Designing an antibody against an ASPIC/UnbV domain-containing protein

How does an antibody grip a surface that water already solvates well? This site, on an ASPIC/UnbV domain-containing protein from Pseudomonadota, consists mostly of strands and loops, with acids, amides and arginines among its hydrophobic groups. Burying a polar group costs it its water, and a binder has to repay that cost.

The target sequence: MSGSGGSYLGPDSPSDSCATLRFDTQLASPKAQVIAGLQVGDILDIAFGQGGNQVVVALWNGAEAGGIVDPHLNQLRNCMNQNEQFQARVLNISGGQVRVRVYHV

The starting antibody Fv: VH: EVQLVQSGAEVKKPGESLKISCKGSGYDFEYSYIGWVRQMPGKGLEWMGIISPFNSNARYSPSFQGQVTISADKSITTAYLQWSSLKASDTAMYYCARLSRGSYGNYFDLWGQGTLVTVSS VL: DIVMTQTPLSSPVTLGQPASISCRSSQSLTDDDGIAFLSWLQQRPGQPPRLLIYEGSKRASGVPDRFSGSGAGTDFTLKISRVEAEDVGVYYCMQNLGSTKTFGGGTKVEIK

Co-folded model of the target and the binder:
Amino acid sequence: MSGSGGSYLGPDSPSDSCATLRFDTQLASPKAQVIAGLQVGDILDIAFGQGGNQVVVALWNGAEAGGIVDPHLNQLRNCMNQNEQFQARVLNISGGQVRVRVYHV
Amino acid sequence: EVQLVQSGAEVKKPGESLKISCKGSGYDFEYSYIGWVRQMPGKGLEWMGIISPFNSNARYSPSFQGQVTISADKSITTAYLQWSSLKASDTAMYYCARLSRGSYGNYFDLWGQGTLVTVSS
Amino acid sequence: DIVMTQTPLSSPVTLGQPASISCRSSQSLTDDDGIAFLSWLQQRPGQPPRLLIYEGSKRASGVPDRFSGSGAGTDFTLKISRVEAEDVGVYYCMQNLGSTKTFGGGTKVEIK
Repeated sequence: MSGSGGSYLGPDSPSDSCATLRFDTQLASPKAQVIAGLQVGDILDIAFGQGGNQVVVALWNGAEAGGIVDPHLNQLRNCMNQNEQFQARVLNISGGQVRVRVYHV
Repeated sequence: EVQLVQSGAEVKKPGESLKISCKGSGYDFEYSYIGWVRQMPGKGLEWMGIISPFNSNARYSPSFQGQVTISADKSITTAYLQWSSLKASDTAMYYCARLSRGSYGNYFDLWGQGTLVTVSS
Repeated sequence: DIVMTQTPLSSPVTLGQPASISCRSSQSLTDDDGIAFLSWLQQRPGQPPRLLIYEGSKRASGVPDRFSGSGAGTDFTLKISRVEAEDVGVYYCMQNLGSTKTFGGGTKVEIK
């Protein structure tokens, strides 16, 4: 049974469910010095951060813009542990707060 | 100038190994994904996989999973496509391409010149 | 995998006349914000692919305005308003929504 072939079973593998993982969220603990250079439409890389085992962050050119704290975090972390790749598109920047859409590359 | 420059044409025999390269210059190589695309003689384009040079994580099309290795060395701004044992059916043109970044990037905006690989007995 | 179906296979045209190329996807390529994950590439004889159109309708830098893209959802069109000799080549649509990136089969534009 392939992914889309199963009735309401979803994808057959973690890679297929990872390909459809997409959500909007606000960056946690936004870093003012990094986000000052961001514009709507800019693309951030989703990566594991340091410390606190399995922290997920959004990077602008390698510099942390903020963290991902969201109900989808466990699913996102599981996908990243399977070598799936994610980016975040900046949707809105207001008052030092950054809203992004996380999506599979 | 912003470019991807690929290694030269290769003539190989079945069973030989091969590693071809794609060198990026004129932009921040580490933070843009590189994809590999195959074009068999007289045929269309096939996406083989993609790599982040930042962390060297590669992801493959199901058709190419286990058939090739994609890697990158960000210190010399170079991505690689590698076979451990070539087959005659690997005869094709191979392109590298950069995934757009810093705009609504979901497209390959910069392409290498291609590397022709010929595998014949 | 998202299947991309491209028509026609070959488009012989007289210089100065329009050409129109269709691309249909097996699922919608348009997201909630109206962003289309569809690009058009041109491959001139003996050359690598070149980006022409991204997001379904936006011209890449340096692309002449005789090239235009339109469409949404599952149906997209590339038009060349007046074909010039330099436009000879194969045109591909490509989707970048799915985990596996896929191309249409190509449309050869040639001068008759």

All structures and outcomes here are computed predictions, untested at the bench. Binder residues carry HC or LC for the heavy or light chain, and unprefixed residues belong to the target. Numbering runs sequentially along each chain and follows no antibody scheme. Each round is compared with the reference, the best design so far.

At the start, HC Ser52 only grazes the target's Gln85, and LC Phe37 has no steady contact. Is HC Ser52Phe + LC Phe37Tyr an improvement? Yes, it is predicted to be, and it becomes the reference. HC Phe52 packs against Asp45, while LC Tyr37 brushes Arg89. That arginine loses its packing with HC Tyr104 and its salt bridges to LC Asp31 and LC Asp33. The new ring contact may outweigh those losses, though neither mutation can take sole credit.

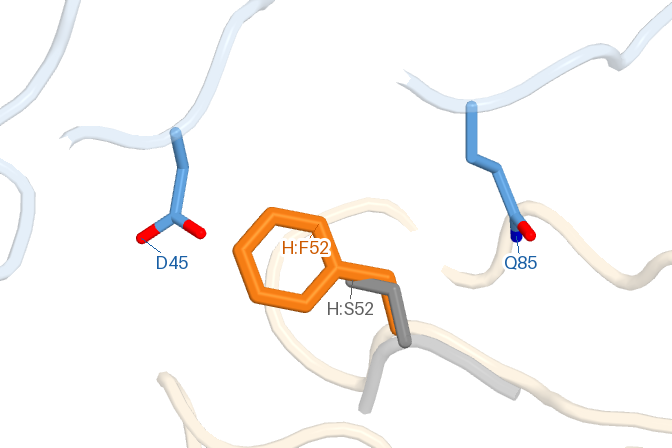
HC Ser52Phe beside Asp45 and Gln85, with the old side chain gray, the new one orange and target residues blue. Throughout, dashed lines are the polar contacts of just the one model drawn; the description keeps to bonds found in a majority of the models.

HC Tyr33 rests against Gln85 and Val105, and LC Ser99 lightly touches Ala19 and His104. If we can afford only variants that improve binding, does HC Tyr33Phe + LC Ser99Pro qualify? It doesn't; predicted binding drops sharply. No reliable bound arrangement emerges, so there are no new contacts to read. The lost hydroxyls or proline's constraint on the loop could be responsible.

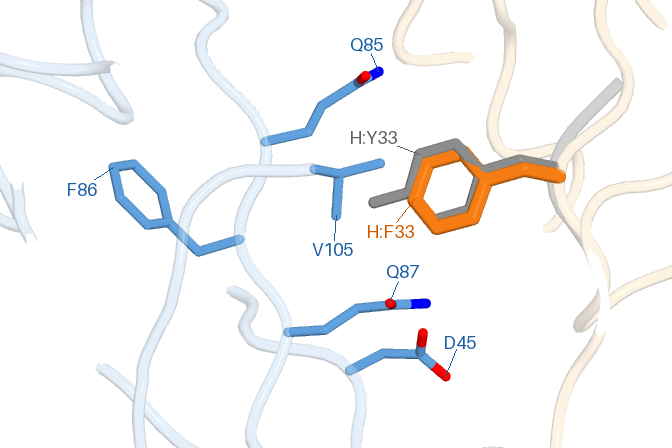
HC Tyr33Phe near Gln85, Gln87 and Val105.

HC Phe52 lies against Asp45, while HC Tyr104 just reaches Arg89. Is HC Phe52Met + HC Tyr104Phe worth making? Probably not; binding is predicted to fall. HC Met52 only skims Asp45, and HC Phe104 keeps the faint contact with Arg89. A flexible chain may replace the flat ring poorly, although the missing tyrosine hydroxyl could also matter.

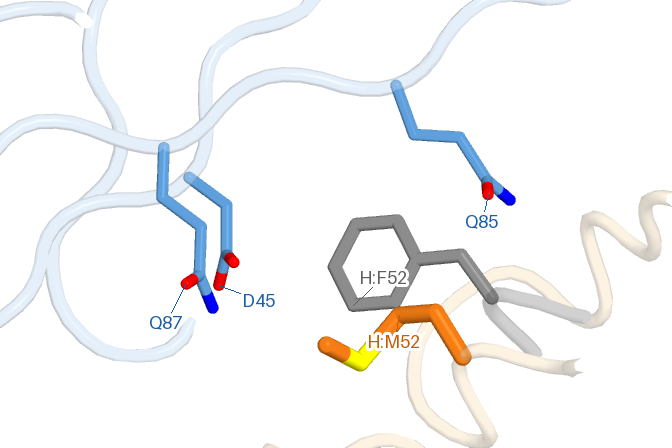
HC Phe52Met near Asp45, Gln85 and Gln87.

HC Tyr33 packs against Gln85 and Val105, and HC Ser103 against Gly41. Is HC Tyr33Val + HC Ser103Thr stronger or weaker than the reference? Much weaker, by prediction, and the antibody cannot be placed with confidence. Valine probably lacks the ring's reach, and threonine's extra methyl may crowd its loop.

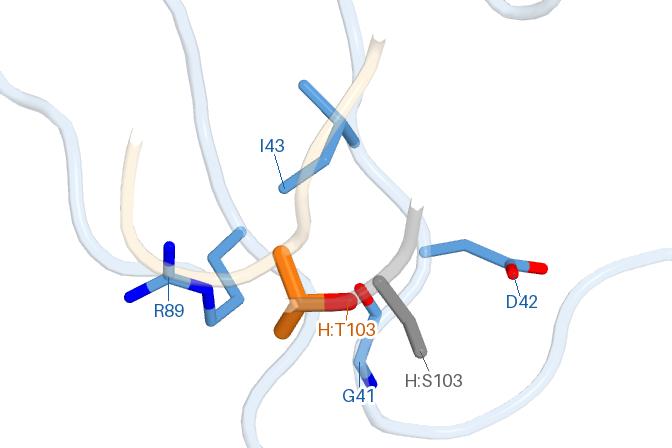
HC Ser103Thr overlaid on the reference pose, near Gly41, Ile43 and Arg89.

HC Ser32 has no lasting contact with the target. Should HC Ser32Thr count as a gain of binding? No, the computed effect is neutral, and the reference stays. Threonine finds no steady partner either, which probably explains why the added methyl matters so little.

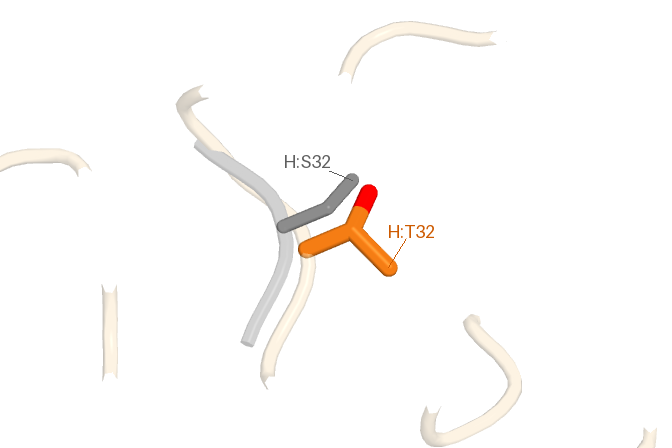
HC Ser32Thr, with no target residue close enough to draw.

HC Arg59 lies along Glu84 and hydrogen bonds to Gln85 and the backbone of Val105. What is the call on HC Arg59Ile: keep, cut or indifferent? Cut; modelled binding is far worse, with no dependable complex. Isoleucine's side chain has neither charge nor hydrogen bond donors, so it probably leaves this polar patch unsatisfied.

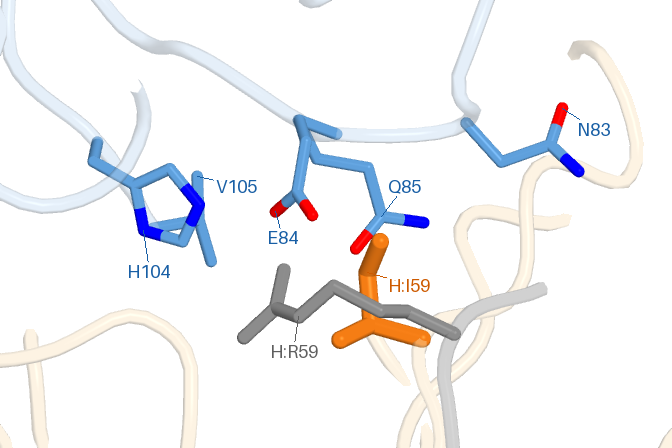
HC Arg59Ile overlaid on the reference pose, near Glu84, Gln85 and Val105.

LC Ser99 makes only glancing contact with Ala19 and His104. Does LC Ser99Val improve on the reference? No, it is a large predicted step backward, and the binding geometry becomes uncertain. Those light contacts do not explain the loss. With the earlier proline variant, it suggests a need for something small and polar here.

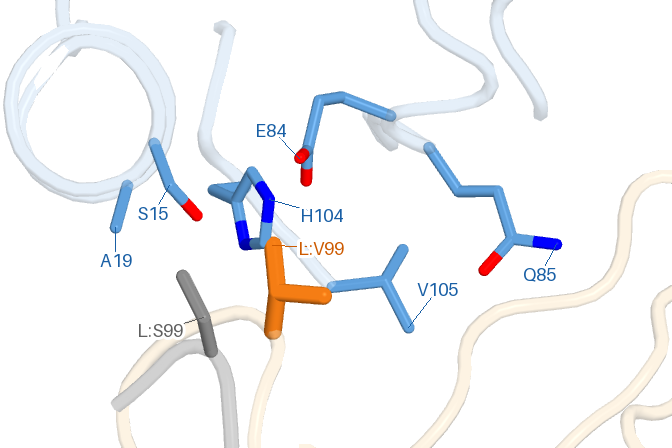
LC Ser99Val overlaid on the reference pose, near Ala19, Glu84 and His104.

HC Arg59 engages Glu84, Gln85 and Val105, while HC Arg101 forms a salt bridge with Asp45 and a hydrogen bond to the Ile43 backbone. Does HC Arg59Tyr + HC Arg101Tyr earn a place in a budget reserved for gains? It doesn't; expected binding falls steeply, and no convincing pose remains. Tyrosine can donate a hydrogen bond, but probably cannot replace a positive charge beside these acids.

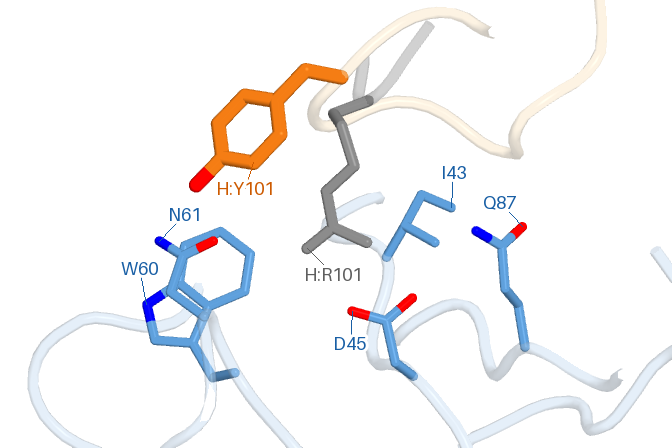
HC Arg101Tyr overlaid on the reference pose, near Ile43, Asp45 and Trp60.

HC Tyr33 covers Gln85 and Val105, and HC Asn106 hydrogen bonds to Gln87. Would HC Tyr33Ser + HC Asn106Tyr be worthwhile? Probably not; a large loss is predicted, without a trustworthy structure. Serine may leave a hollow, while the new tyrosine may be too bulky for the amide's place.

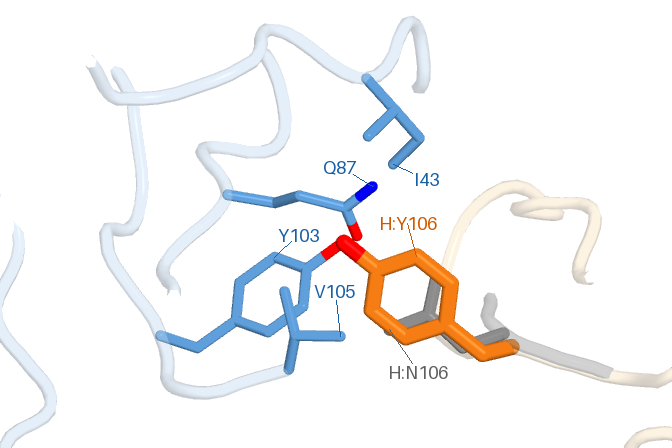
HC Asn106Tyr overlaid on the reference pose, near Gln87, Tyr103 and Val105.

HC Gly102 grazes Ile43, and LC Lys101 hydrogen bonds to the Val105 backbone. Does HC Gly102Leu + LC Lys101Val bind more strongly or more weakly? Far more weakly in the prediction, which leaves its placement unresolved. Valine cannot supply lysine's hydrogen bond, and leucine may not fit where glycine does; either could suffice.

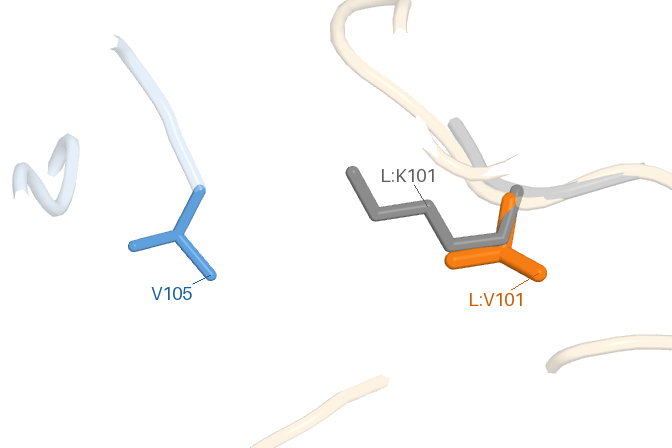
LC Lys101Val overlaid on the reference pose, near Val105.

LC Tyr37 brushes Arg89. Is LC Tyr37Ser a gain-of-binding mutation? Yes, it gains predicted binding and becomes the reference. The serine has no steady target contact, but HC Tyr104 packs against Arg89 again. Removing the light-chain tyrosine plausibly lets that pair settle together, so a mutation can help through its neighbours.

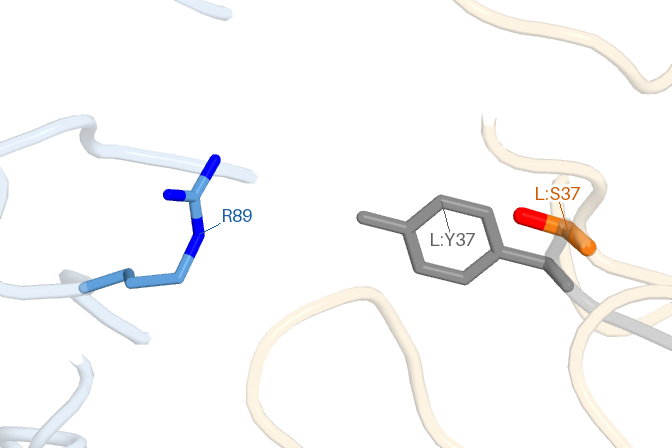
LC Tyr37Ser near Arg89.

HC Ser103 now hydrogen bonds through its backbone to Arg89, and LC Asp31 just reaches Arg22. Do we keep HC Ser103Tyr + LC Asp31Glu, cut it or shrug? Cut it; computed binding worsens. Yet HC Tyr103 packs against Arg89, and LC Glu31 forms a salt bridge with Arg22. The lost backbone hydrogen bond may be worth more than these additions, but the contacts do not settle the matter.

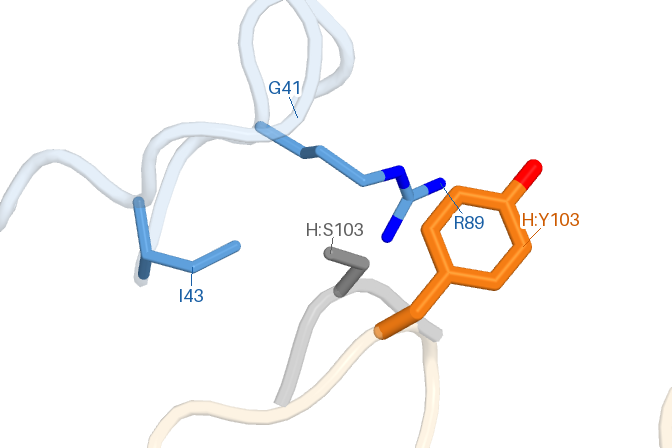
HC Ser103Tyr near Gly41, Ile43 and Arg89.

HC Arg59 now has a salt bridge to Glu84 alongside its other contacts, and shares the Val105 backbone with LC Lys101. Is HC Arg59Asn + LC Lys101Leu an advance? No, the prediction is a long step backward, with no credible docking. Asparagine is polar but short and neutral, so reach and charge probably both matter around this end of the target chain.

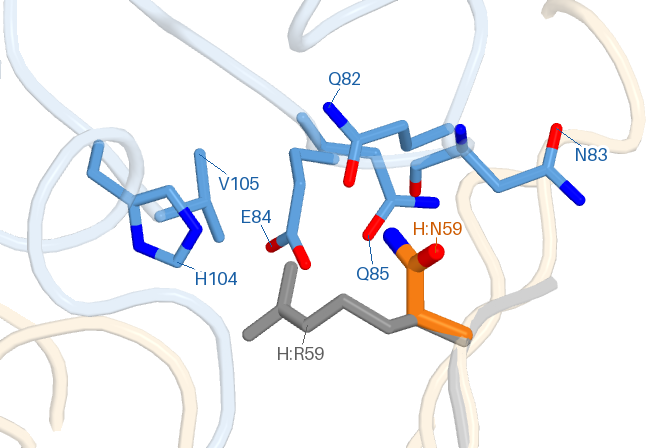
HC Arg59Asn overlaid on the reference pose, near Glu84, Gln85 and Val105.

HC Tyr33 still sits against Gln85 and Val105, and the HC Ser103 backbone bonds to Arg89. With funds only for better binders, does HC Tyr33Phe + HC Ser103Asp qualify? It doesn't; predicted binding goes far down, and no pose is secure. Both variants with phenylalanine here fare badly, hinting that the tyrosine hydroxyl matters, but each carries a second mutation.

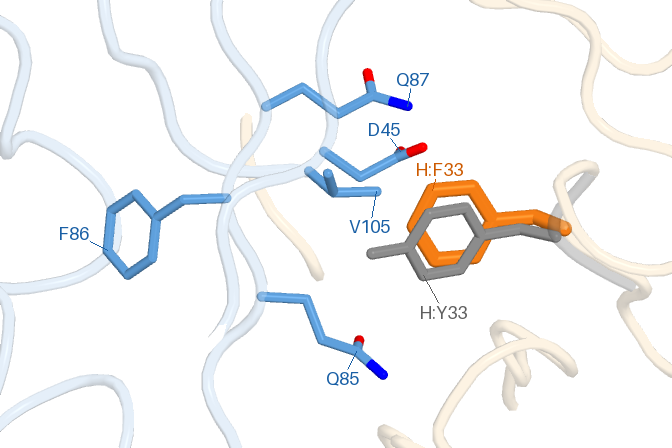
HC Tyr33Phe near Asp45, Gln85, Gln87 and Val105.

HC Ala58 lightly touches Asn83 and Gln85, and HC Leu99 skims Val105. Is HC Ala58Asn + HC Leu99Arg worth a try? Probably, yes. A gain is predicted, and the pair joins the reference. HC Asn58 keeps the same faint contacts, while HC Arg99 packs against Val105. Arginine's longer reach is a plausible cause, though neither mutation is tested alone.

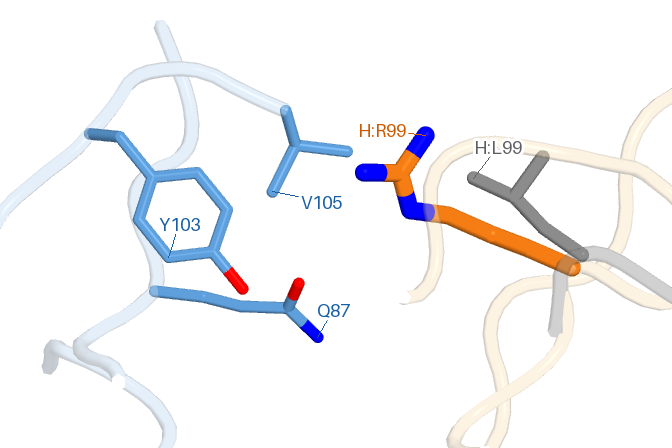
HC Leu99Arg near Gln87, Tyr103 and Val105.

HC Phe52 presses against Asp45, and LC Ser37 has no steady partner. Does HC Phe52Tyr + LC Ser37Tyr strengthen or weaken binding? It is expected to weaken it greatly, and the complex is too uncertain to interpret. This reverses the helpful light-chain mutation, and the added hydroxyl on HC Tyr52 may also crowd Asp45.

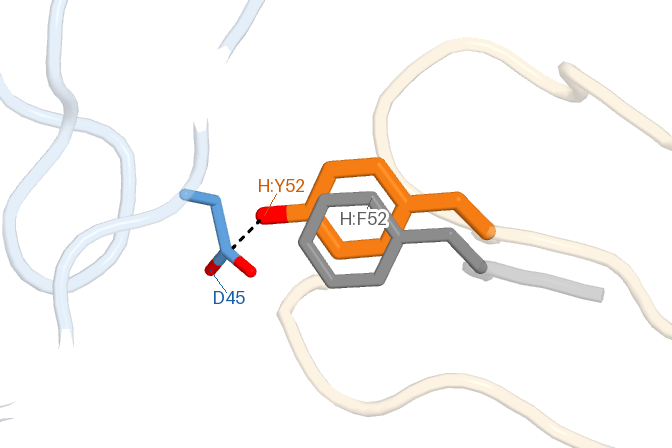
HC Phe52Tyr near Asp45.

HC Arg101 holds Asp45 and the Ile43 backbone, while LC Asp31 now packs against Arg22 and forms a salt bridge with it. Should we class HC Arg101Ile + LC Asp31Ser as a gain? No, it loses heavily in modelled binding and has no well-defined pose. Removing a charged partner from each of these pairs is the likely cost.

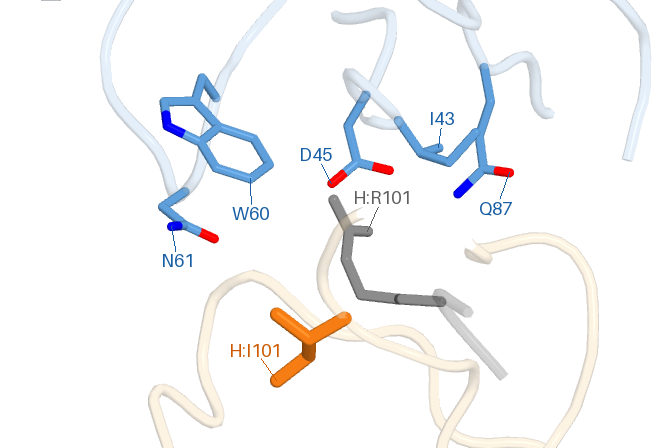
HC Arg101Ile near Ile43, Asp45 and Trp60.

HC Phe54 lies over Leu59 and Gly62. Is HC Phe54Pro one to keep, cut or regard with indifference? Cut; predicted binding is much worse, with no reliable placement. Proline probably cannot cover this nonpolar patch and may also distort the loop.

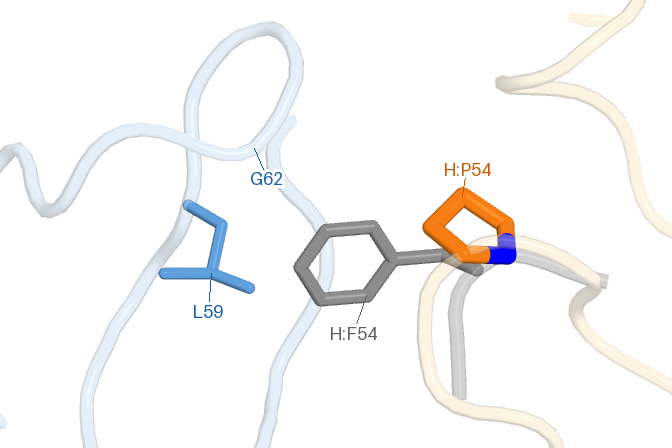
HC Phe54Pro near Leu59 and Gly62.

The best design overall carries HC Ser52Phe + HC Ala58Asn + HC Leu99Arg + LC Phe37Ser. It is predicted to bind far better than the start, and its interface is modelled with confidence.

Its sequence: VH: EVQLVQSGAEVKKPGESLKISCKGSGYDFEYSYIGWVRQMPGKGLEWMGIIFPFNSNNRYSPSFQGQVTISADKSITTAYLQWSSLKASDTAMYYCARRSRGSYGNYFDLWGQGTLVTVSS VL: DIVMTQTPLSSPVTLGQPASISCRSSQSLTDDDGIASLSWLQQRPGQPPRLLIYEGSKRASGVPDRFSGSGAGTDFTLKISRVEAEDVGVYYCMQNLGSTKTFGGGTKVEIK

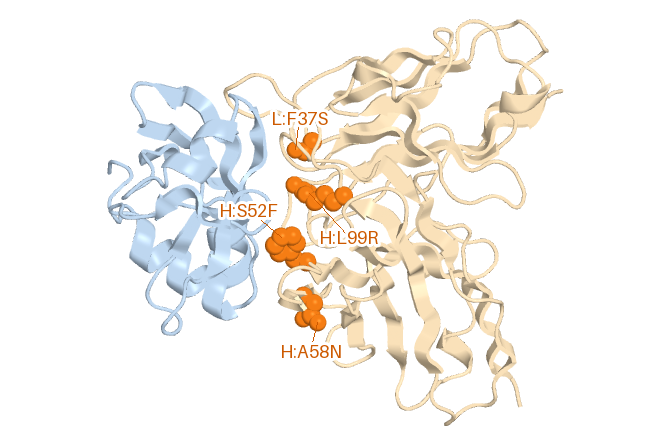
The final complex, with the target pale blue, the binder pale orange and side chains that differ from the start as orange spheres.

What, then, does this target want? The predictions favor long, positive side chains facing its acids and exposed backbone: HC Arg59 at Glu84, Gln85 and Val105, HC Arg101 at Asp45 and Ile43, and LC Lys101 at Val105, where HC Arg99 also packs. Of these, only HC Arg59 is tested alone. The target's own positive charges meet aspartates, with LC Asp31 at Arg22, and LC Asp33 at both Arg22 and the target's Arg101.

They also favor aromatic rings across the surface: HC Tyr31 on Asn61 and Gly62, HC Tyr33 on Gln85, Gln87 and Val105, HC Phe52 on Asp45, HC Phe54 on Leu59 and Gly62, and HC Tyr104 on Arg89. Small polar residues complete the fit. LC Ser37 appears to leave its neighbours room, LC Ser99 ends up hydrogen bonded to Glu84, and the backbones of HC Asn57 and HC Ser103 bond to Gln85 and Arg89 respectively.

The predictions argue against neutralizing the charged anchors, giving up the packed rings, or putting bulkier residues in place of those serines. They also caution against judging a position by its contacts alone, since a lightly touching residue can be hard to replace and a new salt bridge can accompany a predicted loss.